Researcher: The target is a DUF1840 domain-containing protein from Thiotrichaceae: MMIRFESKTGSTVTMFEKDAEAMLRMMDQSGVIPSAIRGEDIGSALTSLQSHLGTESAAVTEDGSNGEEDDAVDLPTRAYPLIQLLESAAANNESVMWDYNHSPL

The starting design is a 76-residue minibinder: SRLLSRQRITIEKDGRRIILDVEIWQLKKNGFNVAYIDVETGRRNQMPLFVKTRGKSDKQIAEAVIKEFKFILINN

A model of the two together, with the target as the first chain:
């Protein structure tokens, strides 16, 4: 199941539900889908997200050959386009919404 | 990050042909962002992907990323 994040003027960002749920938890959001965040609230959500990713990024510096670490190790990379969307939306004072991706594109 | 590939692709989903302009950006060794535009509608999207790159040339990496990207779009 894929989740779509979008704002009025930004690019849409699509990711697997598991990754989206992890992002939403790190943003300090309820995890309800569909839902939205108002532009005025994005700044604190971004701070929380980047703080959590910074902690996990420090763990990524090890050269791990263990396959069990792959998903946790790559969260900052998977968050990259979402962070860009959130930064743009905050700068424009736009809401960001997310929902299950039922559209072909 | 670096631009690995820029190409136009066609995907068939639900009996429809969809033409996409695609850019593949490499963010780290195995982490990518695929930026794509539906040519007909102008809708812009991004999809982060993970693809193993050990032992692959840049051409082989781009092919693997496109294959995974298409698989995800068609099956979701």

Where do they meet?

Modeller: The binder's fourth strand pairs with the target strand carrying T12 and T14. Other binder residues reach the target's helical face from D74 to P81, its M2 and F16, and its tail around P104 and L105. All structures and outcomes here are computed, with each mutation's effect inferred from the predicted interface rather than measured. Each mutant is compared with the incumbent, the best design so far.

Researcher: What about R44E+Q46L? Both binder residues make backbone hydrogen bonds to target T12, and Q46 also bonds to T14 and touches S11 and P81.

Modeller: The pair is computed to be unfavorable, and the model cannot place the binder reliably. Either the charge reversal or the lost amide might disturb the strand pairing.

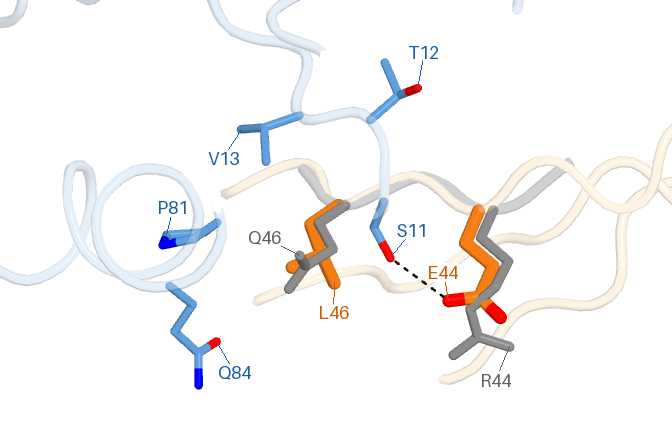
R44E+Q46L near target S11, T12 and P81, with old side chains gray, new ones orange and target residues blue. These views use one predicted model apiece and draw its polar contacts as dashes; the text follows the consensus of the predictions, so the two can differ.

Researcher: And L27R? That second-strand leucine rests against target T77 and Y80.

Modeller: The calculation disfavors it, and no dependable binding mode emerges. A long, charged side chain probably suits this ring and methyl group less well.

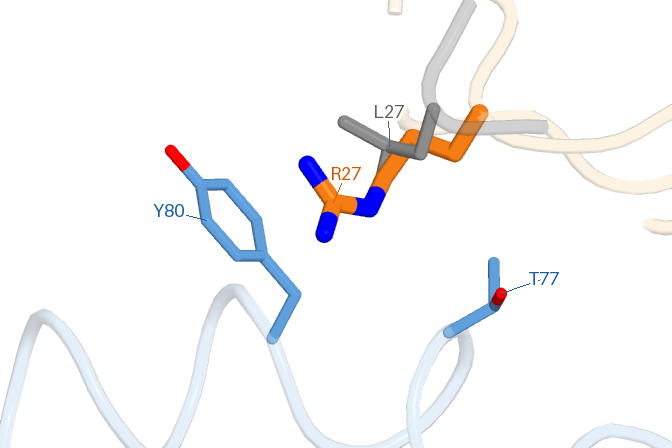
L27R beside target T77 and Y80.

Researcher: Its neighbor K28 only grazes target D74 and T77. What does K28S do?

Modeller: It is computed to be favorable and becomes the incumbent. Serine hydrogen-bonds to both residues, suggesting that a short hydroxyl fits where lysine's amine overshoots.

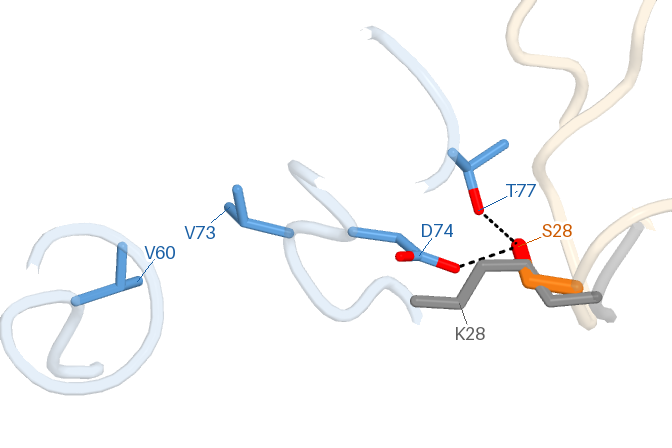
K28S with target D74 and T77.

Researcher: How about Y36F+L73G? Y36, on the third strand, bonds to the backbone of target P104, and the binder's helical L73 touches P104 and L105.

Modeller: This mutant is favored by the calculation and carried forward. F36 has no lasting contact and G73 only brushes P104, while binder R43 and R44 gain contacts around target S11. Trimming may let the binder settle differently, but neither mutation is tested alone.

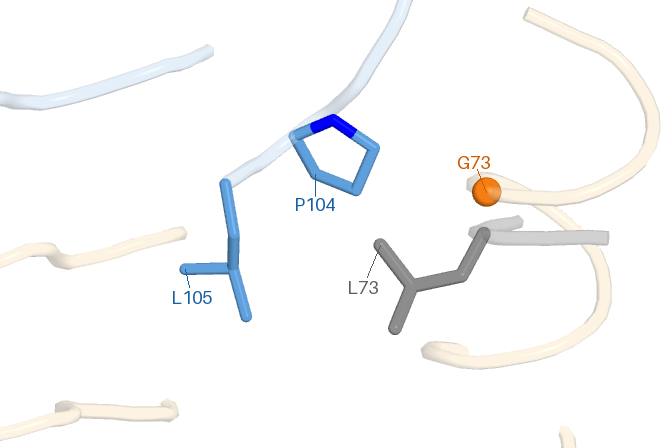
L73G near target P104 and L105.

Researcher: Take R44T+M47K. The backbone of R44 bonds to target S11 and T12, and M47 lies against target M2 and T14.

Modeller: That is computed to be strongly unfavorable, with no trustworthy placement. Putting a charge against target M2 could be costly, though the threonine may also contribute.

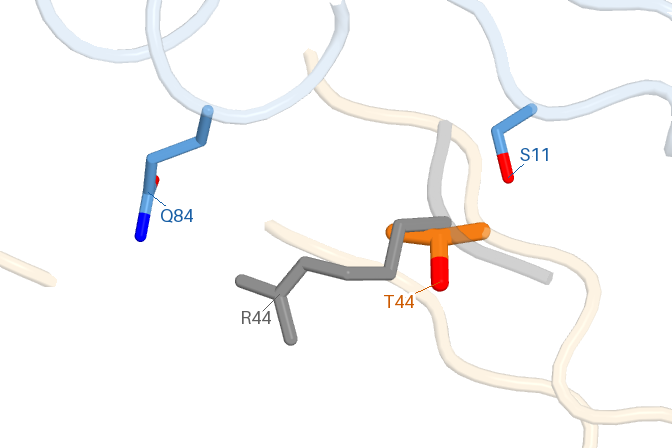
R44T with target S11 and Q84.

Researcher: And R44K+F50M? R44 has those same bonds, and F50, further along the strand, touches target D71.

Modeller: The calculation favors the pair, so both stay. K44 preserves the backbone bonds and positive charge, while M50 reaches target D74 and R78. Flexible methionine may fit that surface better than a ring, although the credit cannot be divided.

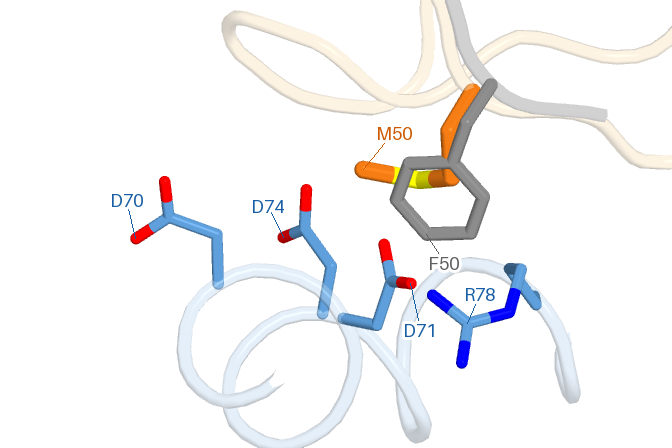
F50M among target D71, D74 and R78.

Researcher: Binder N45 hydrogen-bonds to target T12. What happens with N45I?

Modeller: It is heavily disfavored by the calculation. Isoleucine hardly reaches T12 and has no polar group to bond with, which probably explains the loss.

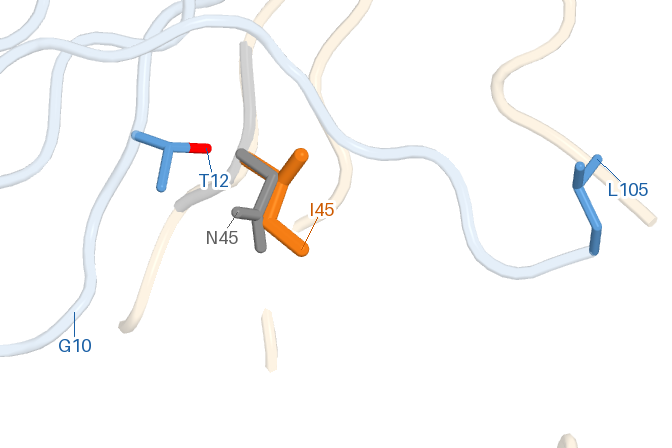
N45I beside target T12.

Researcher: And N45P, replacing that same asparagine?

Modeller: Also computed to be very unfavorable, this time without a reliable pose. Proline likewise offers no side-chain hydrogen bond, and it may distort the pairing strand.

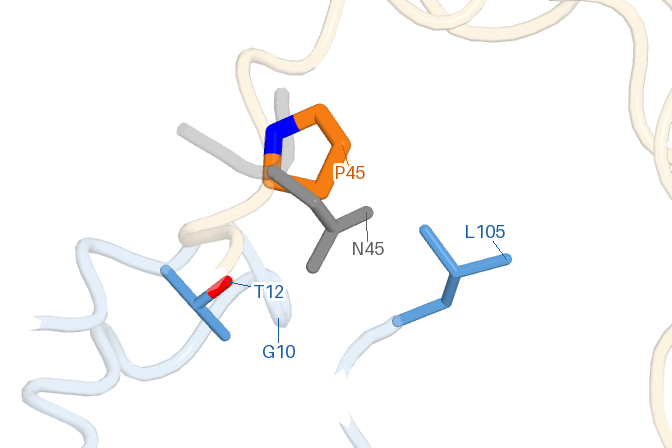
N45P near target T12, laid onto the earlier design's pose.

Researcher: Back at the leucine against target T77 and Y80, how does L27F fare?

Modeller: The calculation strongly disfavors it. Phenylalanine still touches both, so the contacts don't explain the drop. The ring may simply be the wrong shape.

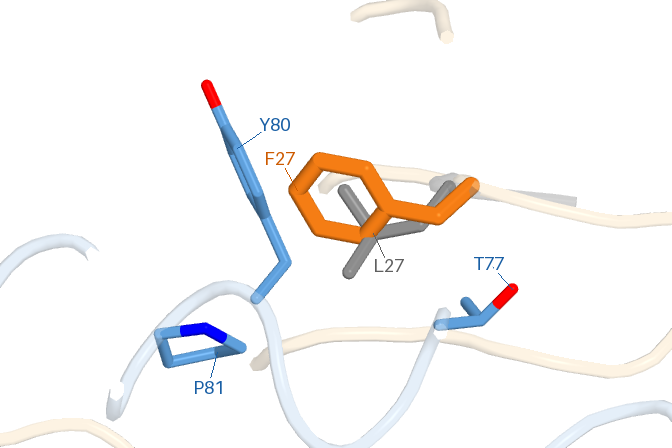
L27F with target T77, Y80 and P81.

Researcher: What about L27D, at the same contact?

Modeller: It is computed to be highly unfavorable. Aspartate keeps T77 but loses Y80, and binder N33 leaves target P81. A short, charged group seems a poor cover for this patch.

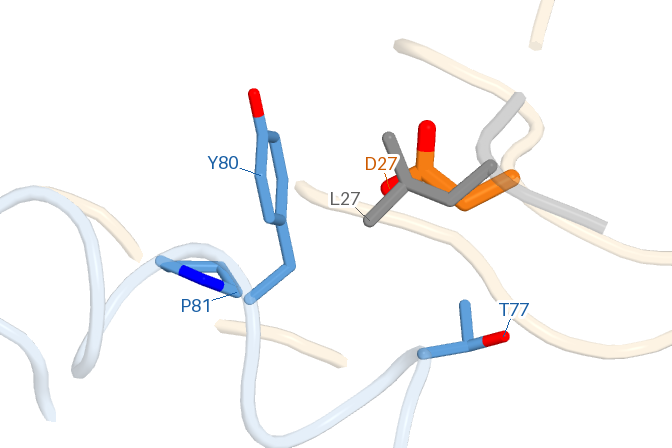
L27D with target T77, Y80 and P81.

Researcher: Consider F36L+Q46I. F36 has no persistent contact, while Q46 pairs with target T12 and T14 and touches V13 and P81.

Modeller: Together they are sharply disfavored by the calculation. I46 keeps those contacts and L36 adds none, but the binder shifts, losing the bond from its S28 to target D74. Branching at 46 might cause the shift, though F36L could share the blame.

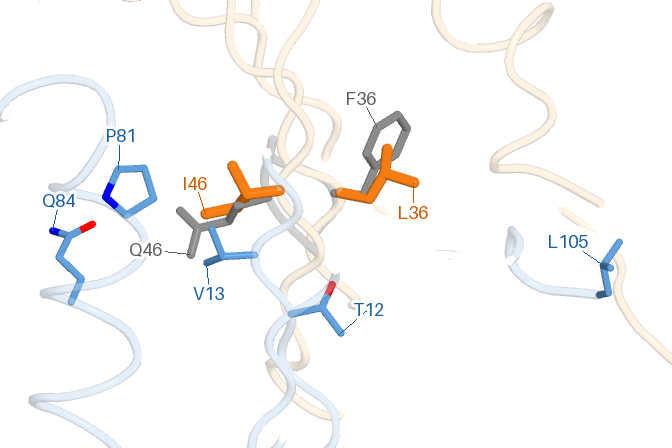
F36L+Q46I with target T12, V13, P81 and L105.

Researcher: What of K29P+N45H? K29 sits in a loop without regular target contact, and N45 bonds to target T12.

Modeller: This pair is computed to be favorable and joins the incumbent. Histidine retains the T12 bond that isoleucine and proline cannot offer. P29 stays clear of the target and may stiffen its loop, so the gain could come from either.

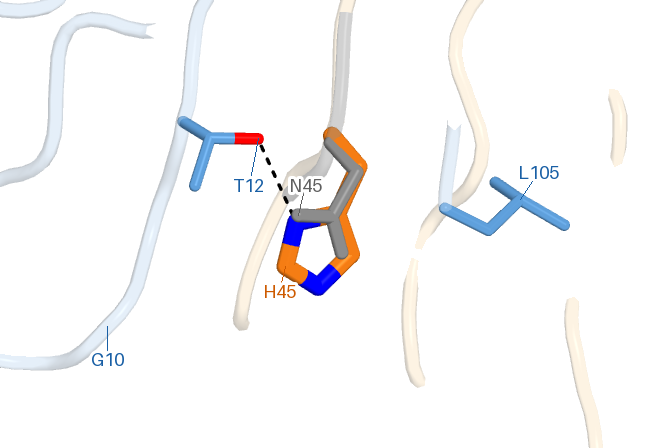
N45H beside target T12.

Researcher: And R43H+K44A? R43 bonds to the backbone of target T9 and touches G10, while K44's backbone bonds to S11 and T12.

Modeller: The calculation disfavors it by a wide margin. All those contacts survive, leaving the result unexplained, although losing positive charge against an acidic target might matter.

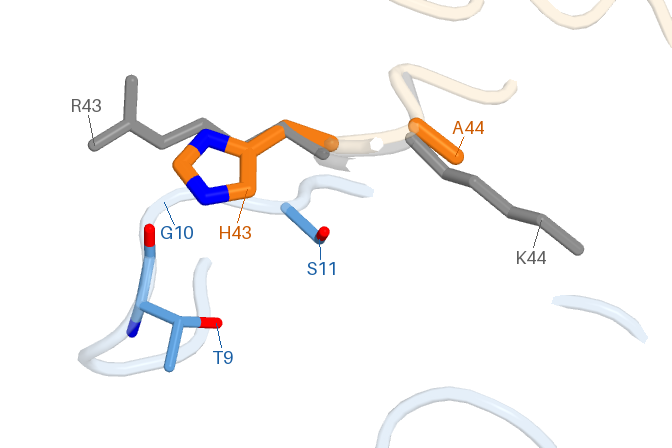
R43H+K44A along target T9, G10 and S11.

Researcher: In the incumbent, F36 now touches target L105. What does F36Y do?

Modeller: The reversion is favored by the calculation and kept. Tyrosine holds L105 and adds a hydrogen bond to target R4, presumably through its hydroxyl, while binder K13 and I18 gain target P104. This hints that L73G drove the earlier gain, though the background has since changed.

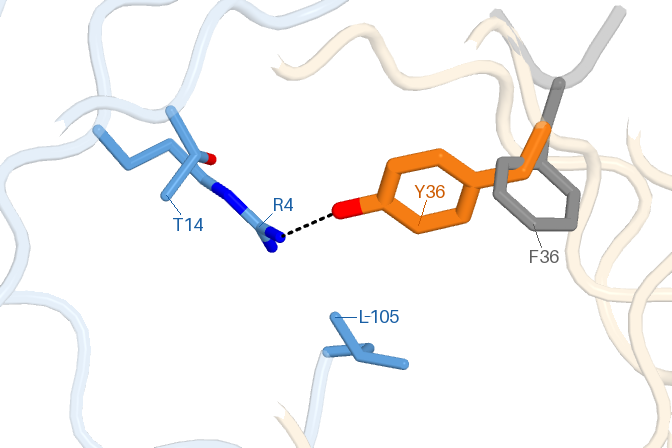
F36Y with target R4, T14 and L105.

Researcher: How about Q46R+F69W? Q46 pairs with the target strand and touches S11 and P81, and the binder's helical F69 meets target L105.

Modeller: It is computed to be very unfavorable, and the binder finds no convincing position. Both replacements are larger, so either could crowd the interface.

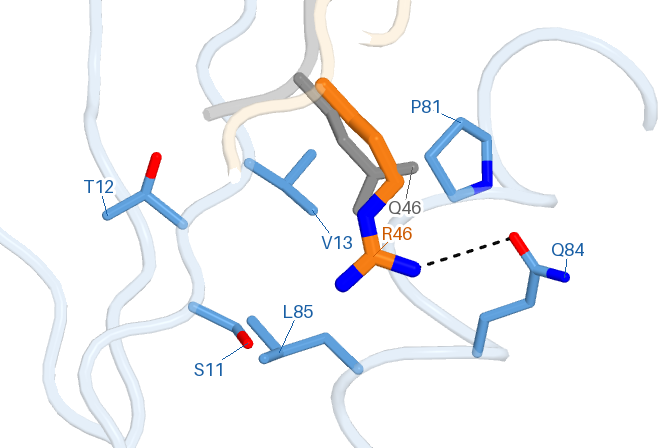
Q46R amid target S11, T12, V13 and P81.

Researcher: And Y36L+Q46F? Y36 holds target R4 and L105, and Q46 sits as just described.

Modeller: The calculation strongly disfavors this too. F46 keeps the backbone pairing and touches target V13 and P81, but L36 loses R4 and scarcely meets L105. Binder K13 and I18 also release target P104. A weakened hold on the tail is plausible, though F46 may contribute.

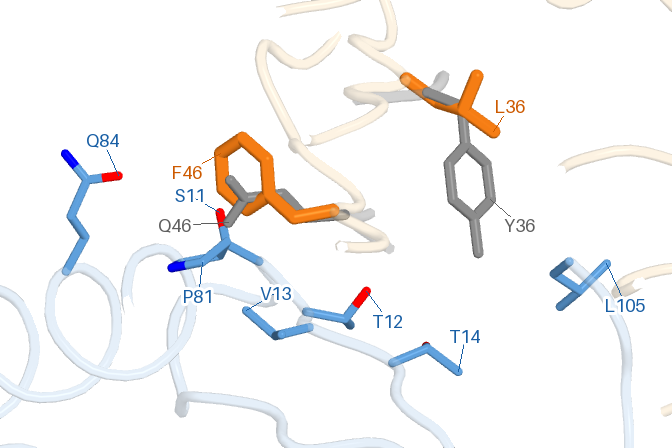
Y36L+Q46F with target T12, V13, P81 and L105.

Researcher: Take L27I+K52R. L27 covers target T77 and Y80, and K52, in a loop, has no stable partner.

Modeller: The combination is computed to be unfavorable. I27 retains both contacts and R52 forms a salt bridge with target D70, but nonpolar contacts with target P104 and L105 give way to hydrogen bonds along the tail. That trade may be a poor one.

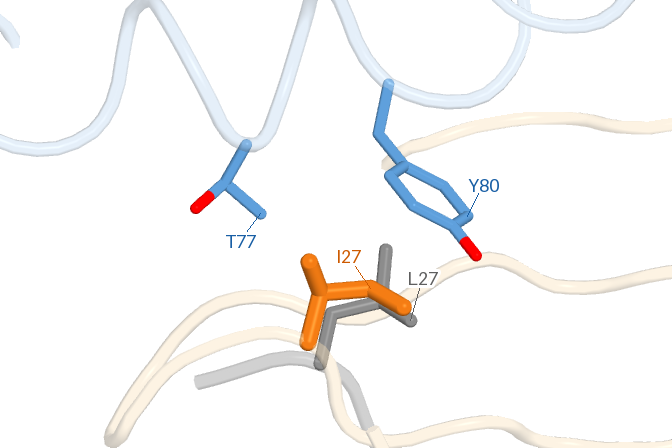
L27I beside target T77 and Y80.

Researcher: The binder's loop residue N30 just skims target D74. What about N30Y?

Modeller: It is strongly disfavored by the calculation. Tyrosine gains no real hold on D74, and binder K13 and I18 lose target P104. Asparagine may help shape the loop, but the local contacts give no answer.

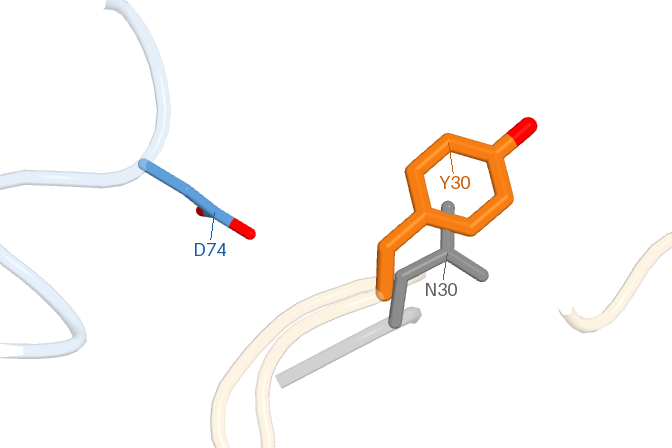
N30Y near target D74.

Researcher: And K52R alone, replacing that unpartnered lysine?

Modeller: It is computed to be highly unfavorable. No salt bridge appears, and binder K13 and N76 lose contacts with the target's tail, for no evident local reason. Since the double mutant suffers less, its loss cannot simply be blamed on L27I.

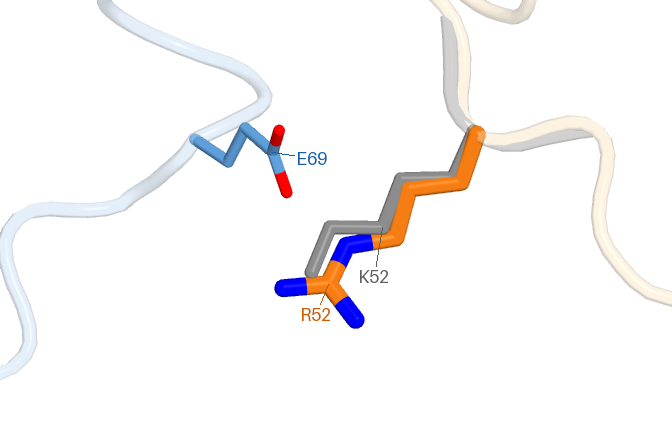
K52R near target E69.

Researcher: Which design is best overall?

Modeller: The incumbent left by F36Y, carrying K28S+K29P+R44K+N45H+F50M+L73G relative to the start. The calculation favors it greatly over that design and predicts its interface confidently: SRLLSRQRITIEKDGRRIILDVEIWQLSPNGFNVAYIDVETGRKHQMPLMVKTRGKSDKQIAEAVIKEFKFIGINN

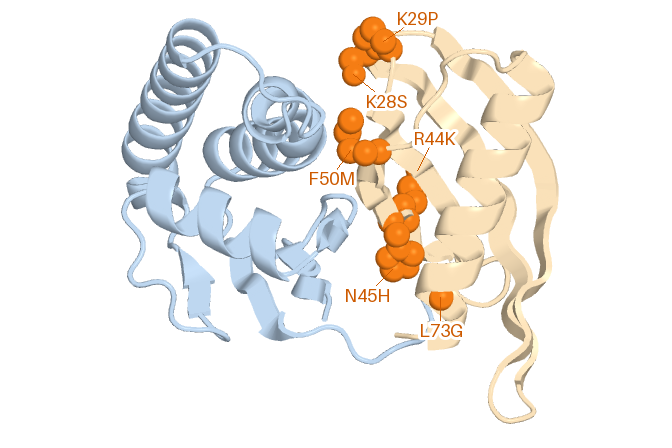
The final complex, target pale blue and binder pale orange, with side chains that differ from the start as orange spheres.

Researcher: So what does this target want from a binder?

Modeller: The predictions favor a strand paired with target T12 and T14 through binder positions 44 and 46, with a hydrogen-bonding side chain at 45, histidine or asparagine. A positive residue at 44 and glutamine at 46 look safest, although both are only changed alongside other mutations. Binder M47 and I72 cover target M2.

On the target's helix, the predictions favor leucine at 27 against T77 and Y80 and serine at 28 bonding to D74, with binder P48 and M50 lying against R78. For the target's tail, they favor tyrosine at 36, linking R4 and L105, nonpolar neighbors such as binder L20 and F69, and probably little bulk at 73.

They argue against charges or a phenylalanine at 27 and isoleucine or proline at 45. Even loop residues with little target contact need care, since tyrosine at 30 and arginine at 52 are both strongly disfavored.